Shaping a nanobody interface with PqqD

This site on the pyrroloquinoline quinone biosynthesis protein PqqD mixes exposed hydrophobic side chains with acidic residues and open backbone groups. A binder has to cover the greasy surface without stripping water from polar atoms that it cannot then pair. All structures and outcomes here come from a structure prediction model rather than experiment, and real binding may differ.

The target sequence is MKSKVNFDAAYIPSEDLVCREIEGELIIVPLVAGMGDIEDELFTLNETGRAVWAKLDGKKSLKAVTEELSAEYEAPPDEIKRDVIGLAEELLKRKMIVEASKK

The starting nanobody is DVQLVESGGGLVQPGGSLRLSCAASGRTFGGEYMGWFRQAPGKEREFIGAINLSSGRTYYAVSEKGRFTISRDNSKNTLYLQMNSLRPEDTAVYYCAAPFHGLYSRRPESYGYWGQGTLVTVSS

The two are predicted to dock like this:
């Protein structure tokens, strides 16, 4: 069962990782145990995944992120929304992003 | 929506070769990664490899290194899997797939779009 994200909430990359860009792909390197995937999977984002990642600033909701990408890419808004939600859910499951709630 | 259609499966003798095709359509955002999986009877879907369609970079499961080659033809929106030196244990339904998102993954549950599959039988 997938981890569910809140489309109206803001998310931010975990402080327990570093990133490197190599040939248009972003490689995410966890710094702590328990982050990421058990199967030695390479944590790599393609160009559109990088575009989403760069907008996860703890201030913009996923809805706002989707709206910004819709202005920047010539793609159906429903496709962009689906990709934003799907990527955020995978990153949350891997503990690579956290909800930016300060309650 | 993304549609994926595999073709090229069939019966082949051990030691033979076969090239599978995957015709993709409907893709406009987040679609740079595509992968090949297979499922033998009674087993879980197994990752074979993937390609970043924008860069051409390929990724392979260790067990398939050297026998299988993933390639693309962007002019036809077609993904290929060239399989050489086939063995009876390569008998399976072969699937192409695309994730919902721009994250590379070897896990089937990260893929949201799947073709119908094409059967490859390796037998005398």
């Amino acid at each position: 069962m997938k981890s569910k994200v809140n489309f109206d909430a803001a998310y931010i990359p975990s402080e327990d990782l570093v990133c490197r860009e190599i040939e248009g792909e972003l490689i995410i390197v966890p710094l702590v145990a328990g982050m990421g995937d058990i199967e030695d999977e390479l944590f790599t984002l393609n160009e559109t995944g990088r575009a989403v990642w760069a907008k996860l600033d703890g201030k913009k909701s996923l809805k706002a992120v989707t709206e910004e990408l819709s202005a920047e890419y010539e793609a159906p808004p429903d496709e962009i929304k689906r990709d934003v939600i799907g990527l955020a859910e995978e990153l949350l499951k891997r503990k690579m992003i956290v909800e930016a709630s300060k309650k | 929506d993304v549609q994926l259609v595999e073709s090229g499966g069939g019966l082949v003798q051990p030691g033979g070769s076969l090239r599978l095709s995957c015709a993709a359509s409907g893709r406009t955002f987040g679609g740079e990664y595509m992968g090949w999986f297979r499922q033998a009877p009674g087993k879980e879907r197994e990752f074979i490899g993937a390609i970043n369609l924008s860069s051409g970079r390929t990724y392979y499961a260790v067990s398939e290194k050297g026998r299988f080659t993933i390639s693309r033809d962007n002019s036809k929106n077609t993904l290929y899997l060239q399989m050489n030196s086939l063995r009876p244990e390569d008998t399976a339904v072969y699937y192409c797939a695309a994730p919902f998102h721009g994250l590379y993954s070897r896990r089937p549950e990260s893929y949201g779009y799947w073709g119908q599959g094409t059967l490859v039988t390796v037998s005398s």

Numbering is sequential along each chain, not by an antibody scheme. In the starting model, the binder's CDR1 loop sets Phe29 against target Thr48, Tyr73, Ile80 and Asp83, while CDR2 hydrogen-bonds to target Glu25. In CDR3, binder Gly102 and Phe-sized Tyr104 pair backbone to backbone with target Asn46 and Thr44. Each candidate is made from, and compared with, the current lead, initially this design. Replacements are always in the binder.

The first candidate, T28N+Y33G+L103A, is predicted to be damaging. In the current lead, binder Thr28 hydrogen-bonds to target Glu79, binder Tyr33 lies against target Leu45 and Asn46, and binder Leu103 meets target Leu45 and Arg94. The variant cannot be placed reliably. Trimming both side chains around target Leu45 plausibly costs hydrophobic burial, though the replacements cannot be judged separately.

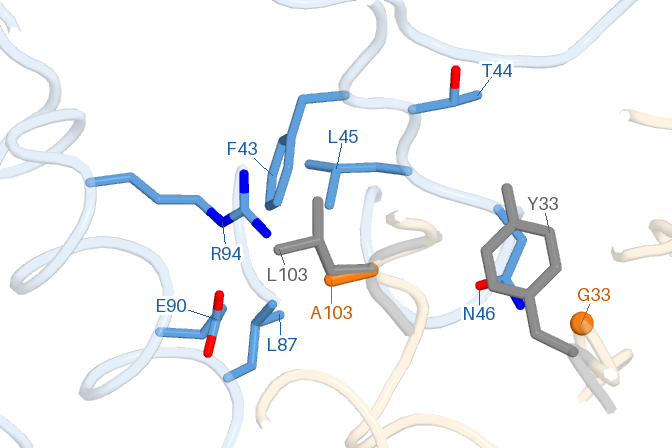
L103A and Y33G near target Leu45, Asn46 and Arg94, with old side chains gray, new ones orange and target residues blue. These views use one predicted model apiece and draw its polar contacts as dashes; the text follows the consensus of the predictions, so the two can differ.

With G102V+S105N, both in CDR3, predicted binding is reduced. Binder Ser105 only grazes target Arg94, whereas binder Gly102 holds its backbone directly against that of target Asn46. No dependable complex emerges, and I suspect that a branched valine is hard to accommodate where the chains come so close.

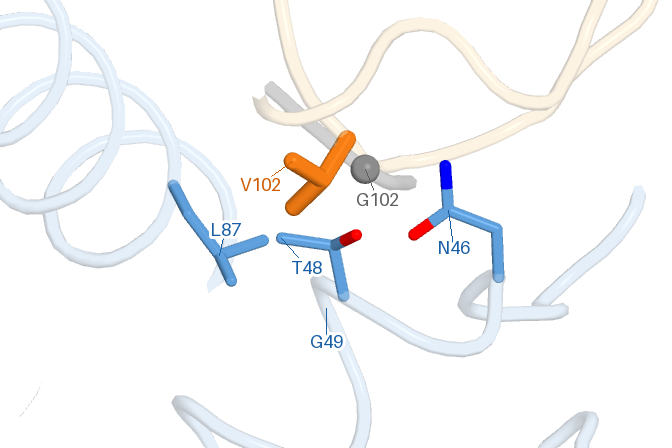
G102V beside target Asn46, Thr48, Gly49 and Leu87.

G30Y+Y33G+F100N is also predicted to be damaging. Binder Gly30 and Phe100 sit loosely near target Asp83, while binder Tyr33 hydrogen-bonds to target Glu25 and the backbone of target Asn46. The candidate redistributes a good deal of bulk and flexibility along CDR1, which could reshape the loop, but its placement is too uncertain to say.

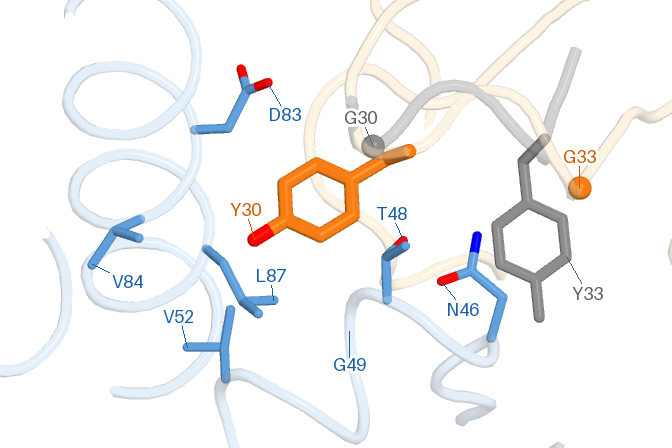
G30Y and Y33G with target Asn46, Thr48, Asp83 and Leu87.

Predicted binding is reduced for G30Q+G102S+Y113M. Binder Gly30 and Tyr113 make only glancing contacts, leaving the bond from binder Gly102 to target Asn46 as the main interaction at stake. Glycine permits backbone angles that other residues disfavor, so losing it from both loops may matter, although there is no reliable pose to inspect.

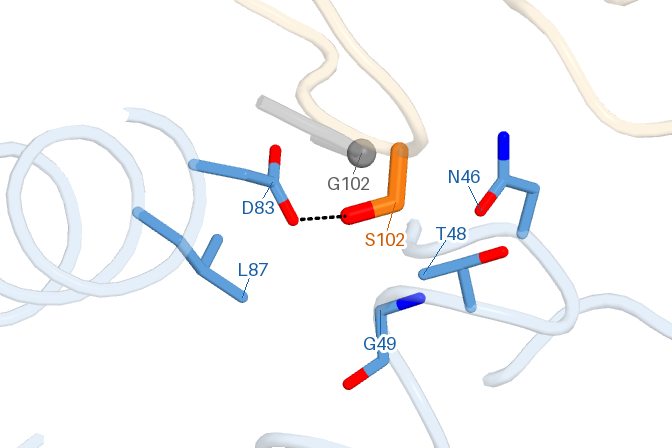
G102S among target Asn46, Thr48, Gly49, Asp83 and Leu87.

The CDR3 combination Y104W+E109Q+S110N is predicted to be damaging. Binder Tyr104 rests on target Leu42 and Thr44, binder Ser110 hydrogen-bonds to target Glu90, and binder Glu109 is peripheral. The model no longer settles on a convincing arrangement. One possibility is that the larger indole disturbs the backbone pairing along the target strand.

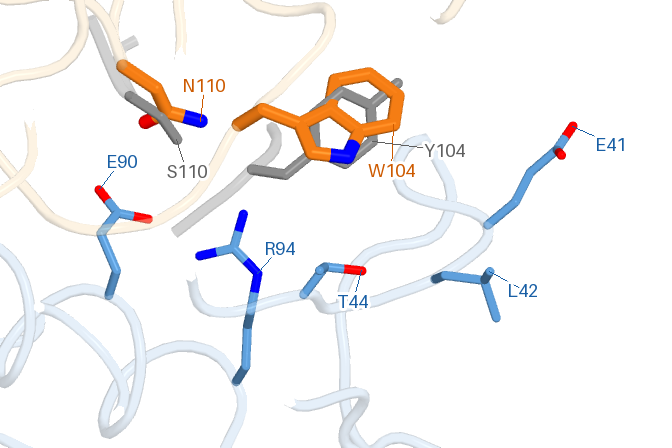
Y104W and S110N near target Leu42, Thr44 and Glu90.

For H101D+G102A, predicted binding is reduced. Binder His101 lies along the target helix bearing Gly86, Leu87 and Glu90, so aspartate would bring negative charge to an already acidic surface. Alanine meanwhile adds a methyl group at the neighboring backbone contact. Either could be responsible, and the new geometry is unresolved.

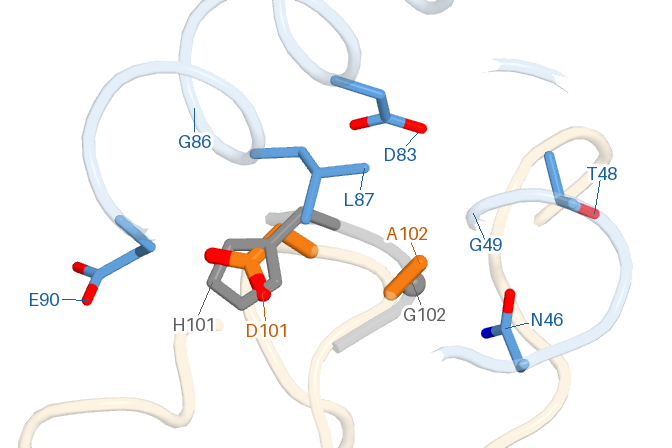
H101D and G102A with target Asn46, Asp83, Leu87 and Glu90.

Next comes H101Y+R106L, which is predicted to be damaging. Binder Arg106 scarcely reaches target Glu41, so suspicion falls more naturally on position 101, where tyrosine may be too long for the space histidine occupies against the target helix. Without a trustworthy pose or separate replacements, that remains a guess.

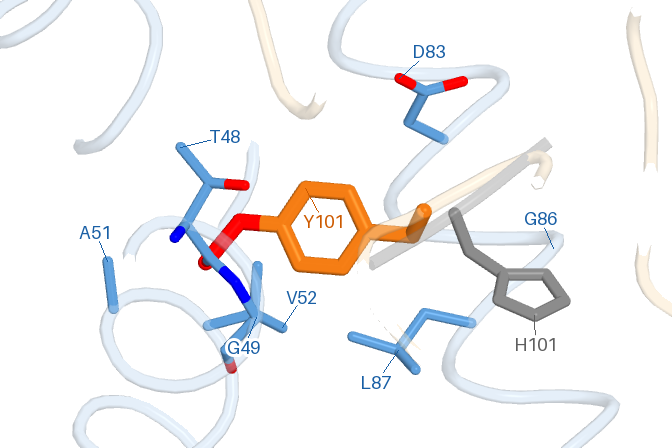
H101Y beside target Thr48, Asp83, Gly86 and Leu87.

F29V+E32K+L103Q leaves predicted binding reduced. It shrinks binder Phe29 in the hollow by target Tyr73 and Ile80, reverses the charge of binder Glu32 near target Glu47, and puts an amide where binder Leu103 covers target Leu45. The reversal looks electrostatically reasonable, but lost hydrophobic packing may outweigh it. The variant has no well-defined docking position.

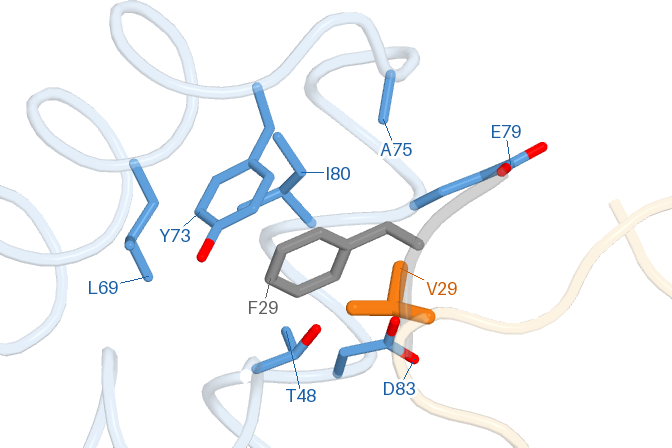
F29V surrounded by target Thr48, Tyr73, Ala75, Ile80 and Asp83.

With E32N+Y33N+F100R, predicted binding is greatly improved, and this becomes the current lead. Binder Asn32 gives up the glutamate's hydrogen bond to target Asn46 but removes a negative charge from beside target Glu47. Binder Asn33 hydrogen-bonds to target Glu25 and Asn46 with less bulk than tyrosine, and binder Arg100 stays peripheral, just brushing target Asp83.

Elsewhere, binder His101 gains a hydrogen bond to target Asp83, binder Tyr104 gains one to target Glu25, and binder Leu103 reaches target Leu91. Binder Arg107 loses its salt bridge to target Asp37, along with its closeness to target Lys93. Relief of charge repulsion is an attractive explanation, but the gain belongs to the replacements together.

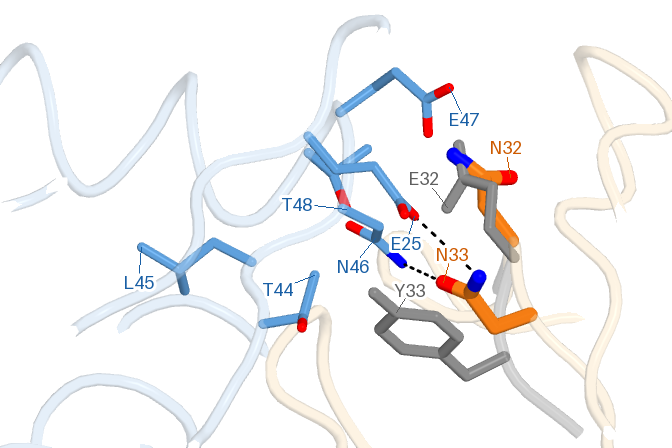
Y33N and E32N near target Glu25, Asn46 and Glu47.

On this new background, N52R+S110I is predicted to be damaging. In CDR2, binder Asn52 hydrogen-bonds to target Glu25 and Glu47; arginine instead forms a salt bridge with target Glu25 and bonds to the backbone of target Glu23. Binder Ile110 meets target Glu90, where serine had little contact. However, binder Asn33 loses its bond to target Glu25. The contacts do not clearly explain the decline, and a new salt bridge evidently guarantees nothing.

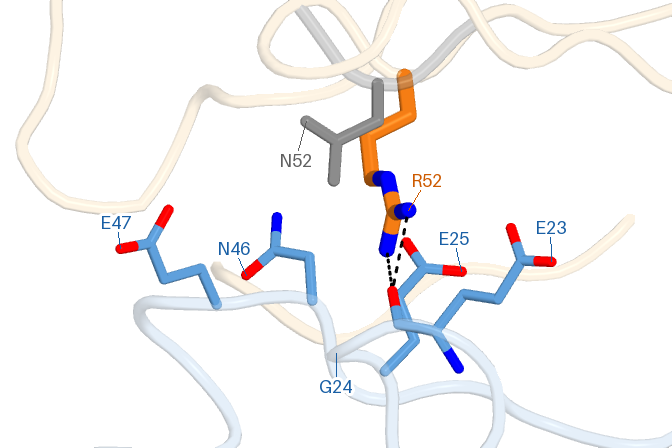
N52R with target Glu23, Glu25 and Glu47.

Predicted binding is reduced with H101N+G102S. Binder Asn101 still lies on target Gly86 and Leu87 but lacks histidine's hydrogen bond to target Asp83. Binder Ser102 keeps the backbone pairing and adds contacts with target Thr48, Gly49 and Asp83, so a small side chain can fit here. Despite further gains at target Leu42 and Glu25, binder Leu103 leaves target Phe43 and Leu91, and binder Asn33 releases target Glu25. My reading is that the loop trades useful hydrophobic packing for less valuable contacts.

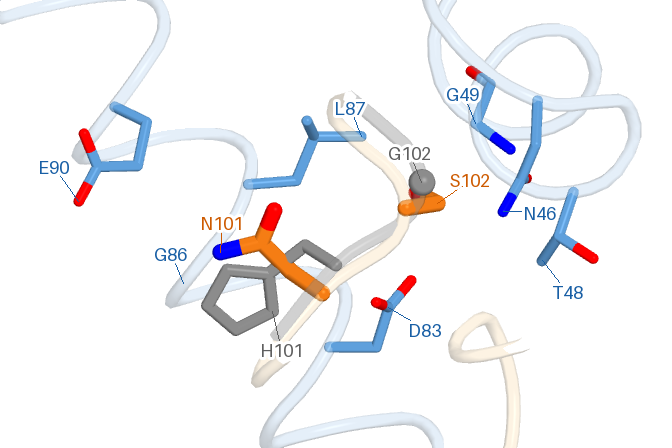
G102S and H101N among target Asn46, Gly49, Asp83 and Leu87.

F29H+N52R is predicted to be severely damaging. In the current lead, binder Phe29 nestles among target Thr48, Tyr73, Glu79, Ile80 and Asp83, where a smaller, more polar histidine would probably be less comfortable. Arginine again displaces the compact amide of binder Asn52. With both loops altered, no credible complex is found.

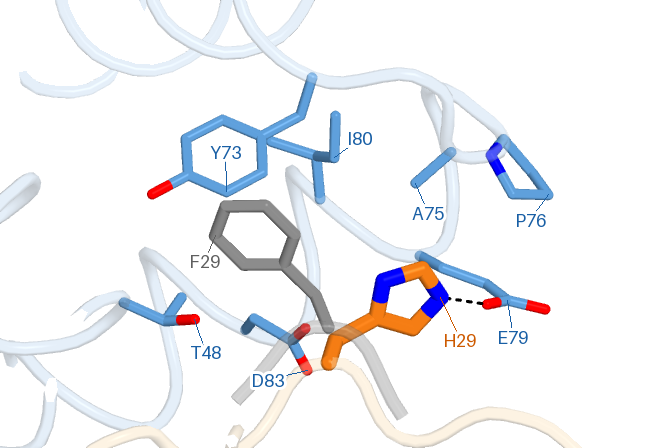
F29H beside target Thr48, Tyr73, Glu79, Ile80 and Asp83.

For T28K+N52H, predicted binding is sharply reduced. Binder Thr28 now hardly contacts target Glu79, and a lysine near that acid would seem harmless. Histidine at binder position 52 may be unable to reproduce asparagine's hydrogen bonds to target Glu25 and Glu47, but the pose is too doubtful to confirm this or to clear the lysine.

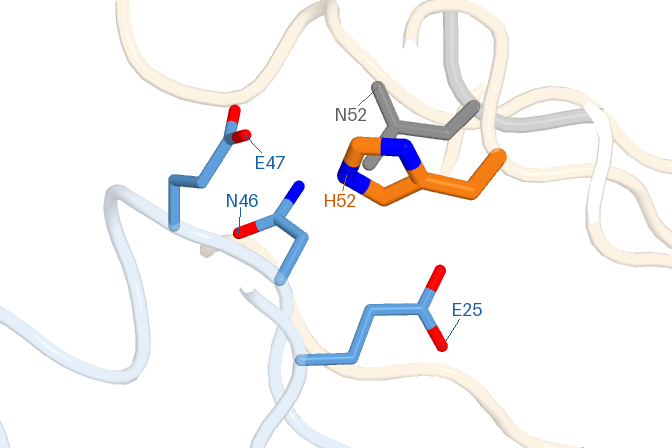
N52H near target Glu25, Asn46 and Glu47.

The pair Y104F+R107G is predicted to be advantageous and is carried into the current lead. Binder Phe104 loses tyrosine's hydrogen bond to target Glu25 yet keeps both its packing and its backbone bond with target Thr44, suggesting that the hydroxyl is dispensable. Where binder Arg107 leaned on target Glu41, glycine offers a backbone hydrogen bond. Binder Arg57 also gains a salt bridge to target Glu25 while giving up packing against target Glu23, and binder Asn33 loses its bond to target Glu25. Which replacement helps more is unknown.

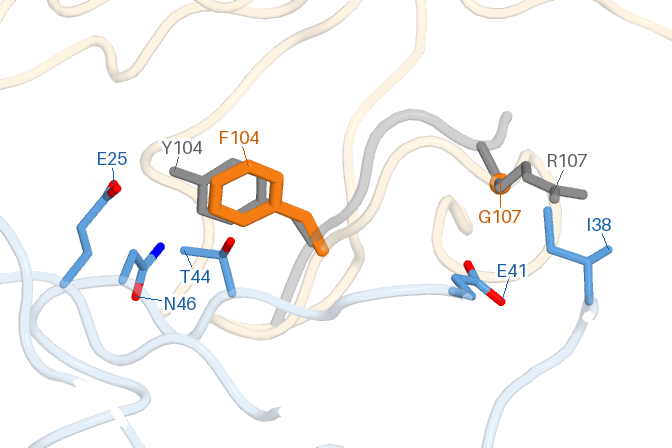
Y104F and R107G with target Glu25, Glu41 and Thr44.

With F29V+N52I, predicted binding is greatly reduced. Valine is hydrophobic, but probably too short to span the surface that binder Phe29 covers, from target Thr48 to Tyr73 and Ala75. The isoleucine side chain cannot make the hydrogen bonds of binder Asn52 to target Glu25 and Glu47. The variant itself cannot be positioned with any assurance.

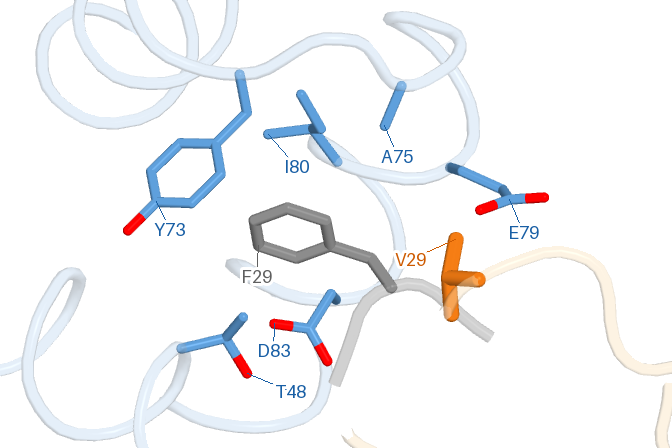
F29V laid onto the earlier design's pose, with target Thr48, Tyr73, Ala75 and Ile80.

N32D+G107R+E109K is predicted to be strongly damaging. Binder Asp32 returns a negative charge to the vicinity of target Glu47, and arginine replaces the glycine whose backbone bonds to target Glu41. Both run against earlier accepted changes. Reversing binder Glu109 next to target Asp37 might be expected to help, but any benefit is hidden in a candidate with no reliable binding geometry.

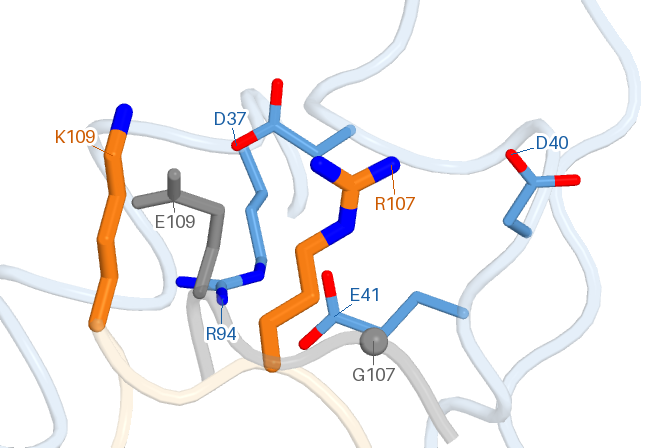
G107R and E109K near target Asp37, Glu41 and Arg94.

For N33I+R57K, predicted binding is improved, making this the current lead. Binder Lys57 preserves arginine's salt bridges to target Glu23 and Glu25. Binder Ile33 only skims target Asn46, losing asparagine's hydrogen bond, but binder Asn32 now bonds to that residue, and binder Phe29 adds contact with target Glu79. The benefit may come indirectly from a better seated CDR1, although a contribution from the lysine cannot be excluded.

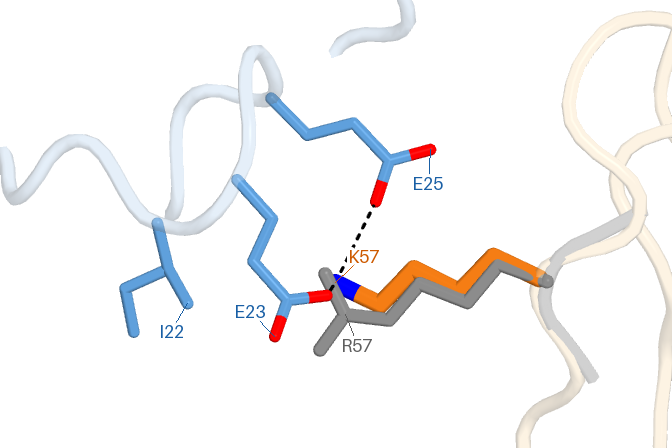
R57K beside target Ile22, Glu23 and Glu25.

N52E+H101I is predicted to be highly damaging. Binder Asn52 hydrogen-bonds to target Glu25, and glutamate would set one carboxylate against another. Isoleucine might still cover target Leu87, but cannot replace the bond from binder His101 to target Asp83. Both are plausible costs, inferred from the current lead because the variant's placement is uncertain.

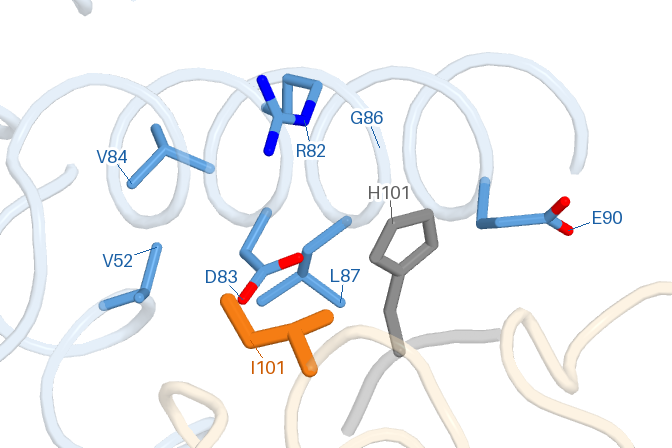
H101I with target Asp83, Gly86, Leu87 and Glu90.

Predicted binding is greatly reduced for G30S+F104L+S110N. The backbone of binder Gly30 now hydrogen-bonds to target Asn46, in a conformation that serine may disfavor. Leucine removes the flat ring of binder Phe104 from target Thr44, while binder Ser110 has only marginal contacts to lose. No convincing pose is available to distinguish these effects.

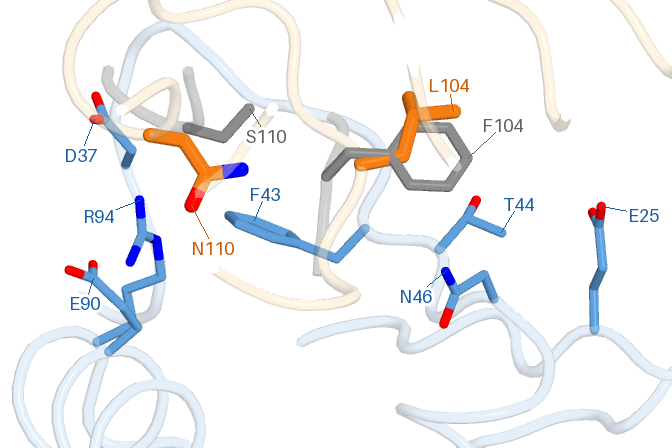
F104L and S110N near target Asp37, Phe43, Thr44 and Arg94.

The best design overall is therefore the N33I+R57K candidate, which differs from the start by E32N+Y33I+R57K+F100R+Y104F+R107G. Its predicted binding is greatly improved over the start, and its interface is modelled with confidence.

Its sequence is DVQLVESGGGLVQPGGSLRLSCAASGRTFGGNIMGWFRQAPGKEREFIGAINLSSGKTYYAVSEKGRFTISRDNSKNTLYLQMNSLRPEDTAVYYCAAPRHGLFSRGPESYGYWGQGTLVTVSS

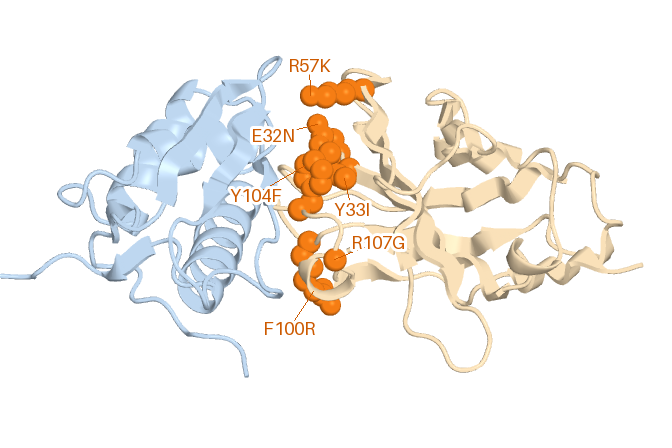
The whole final complex, with the target pale blue, the binder pale orange and side chains that differ from the start as orange spheres.

The predictions favor a binder with hydrophobic anchors and a closely paired stretch of backbone. Binder Phe29 fills the hollow around target Tyr73 and Ile80, and binder Leu103 covers target Phe43, Leu45 and Leu91. Binder Gly102 and Phe104 pair with the backbone of target Asn46 and Thr44, with glycine preferred at the first position and a phenyl ring, needing no hydroxyl, at the second. Binder His101 combines packing on the helix with a hydrogen bond to target Asp83.

Around that core, the predictions favor neutral donors or a suitably placed positive charge: binder Asn32 at target Asn46, binder Asn52 and Tyr59 at target Glu25, binder Lys57 between target Glu23 and Glu25, and binder Ser105 and the Gly107 backbone at target Glu41. Binder position 33 accepts asparagine or isoleucine, whereas candidates with glycine there fare poorly. Since every replacement comes in combination, these preferences are inferences. On that basis, avoid acids at binder positions 32, 52 and 101, smaller or more polar anchors at 29 and 103, added side chains at 30 and 102, and bulky substitutes for the amide at 52.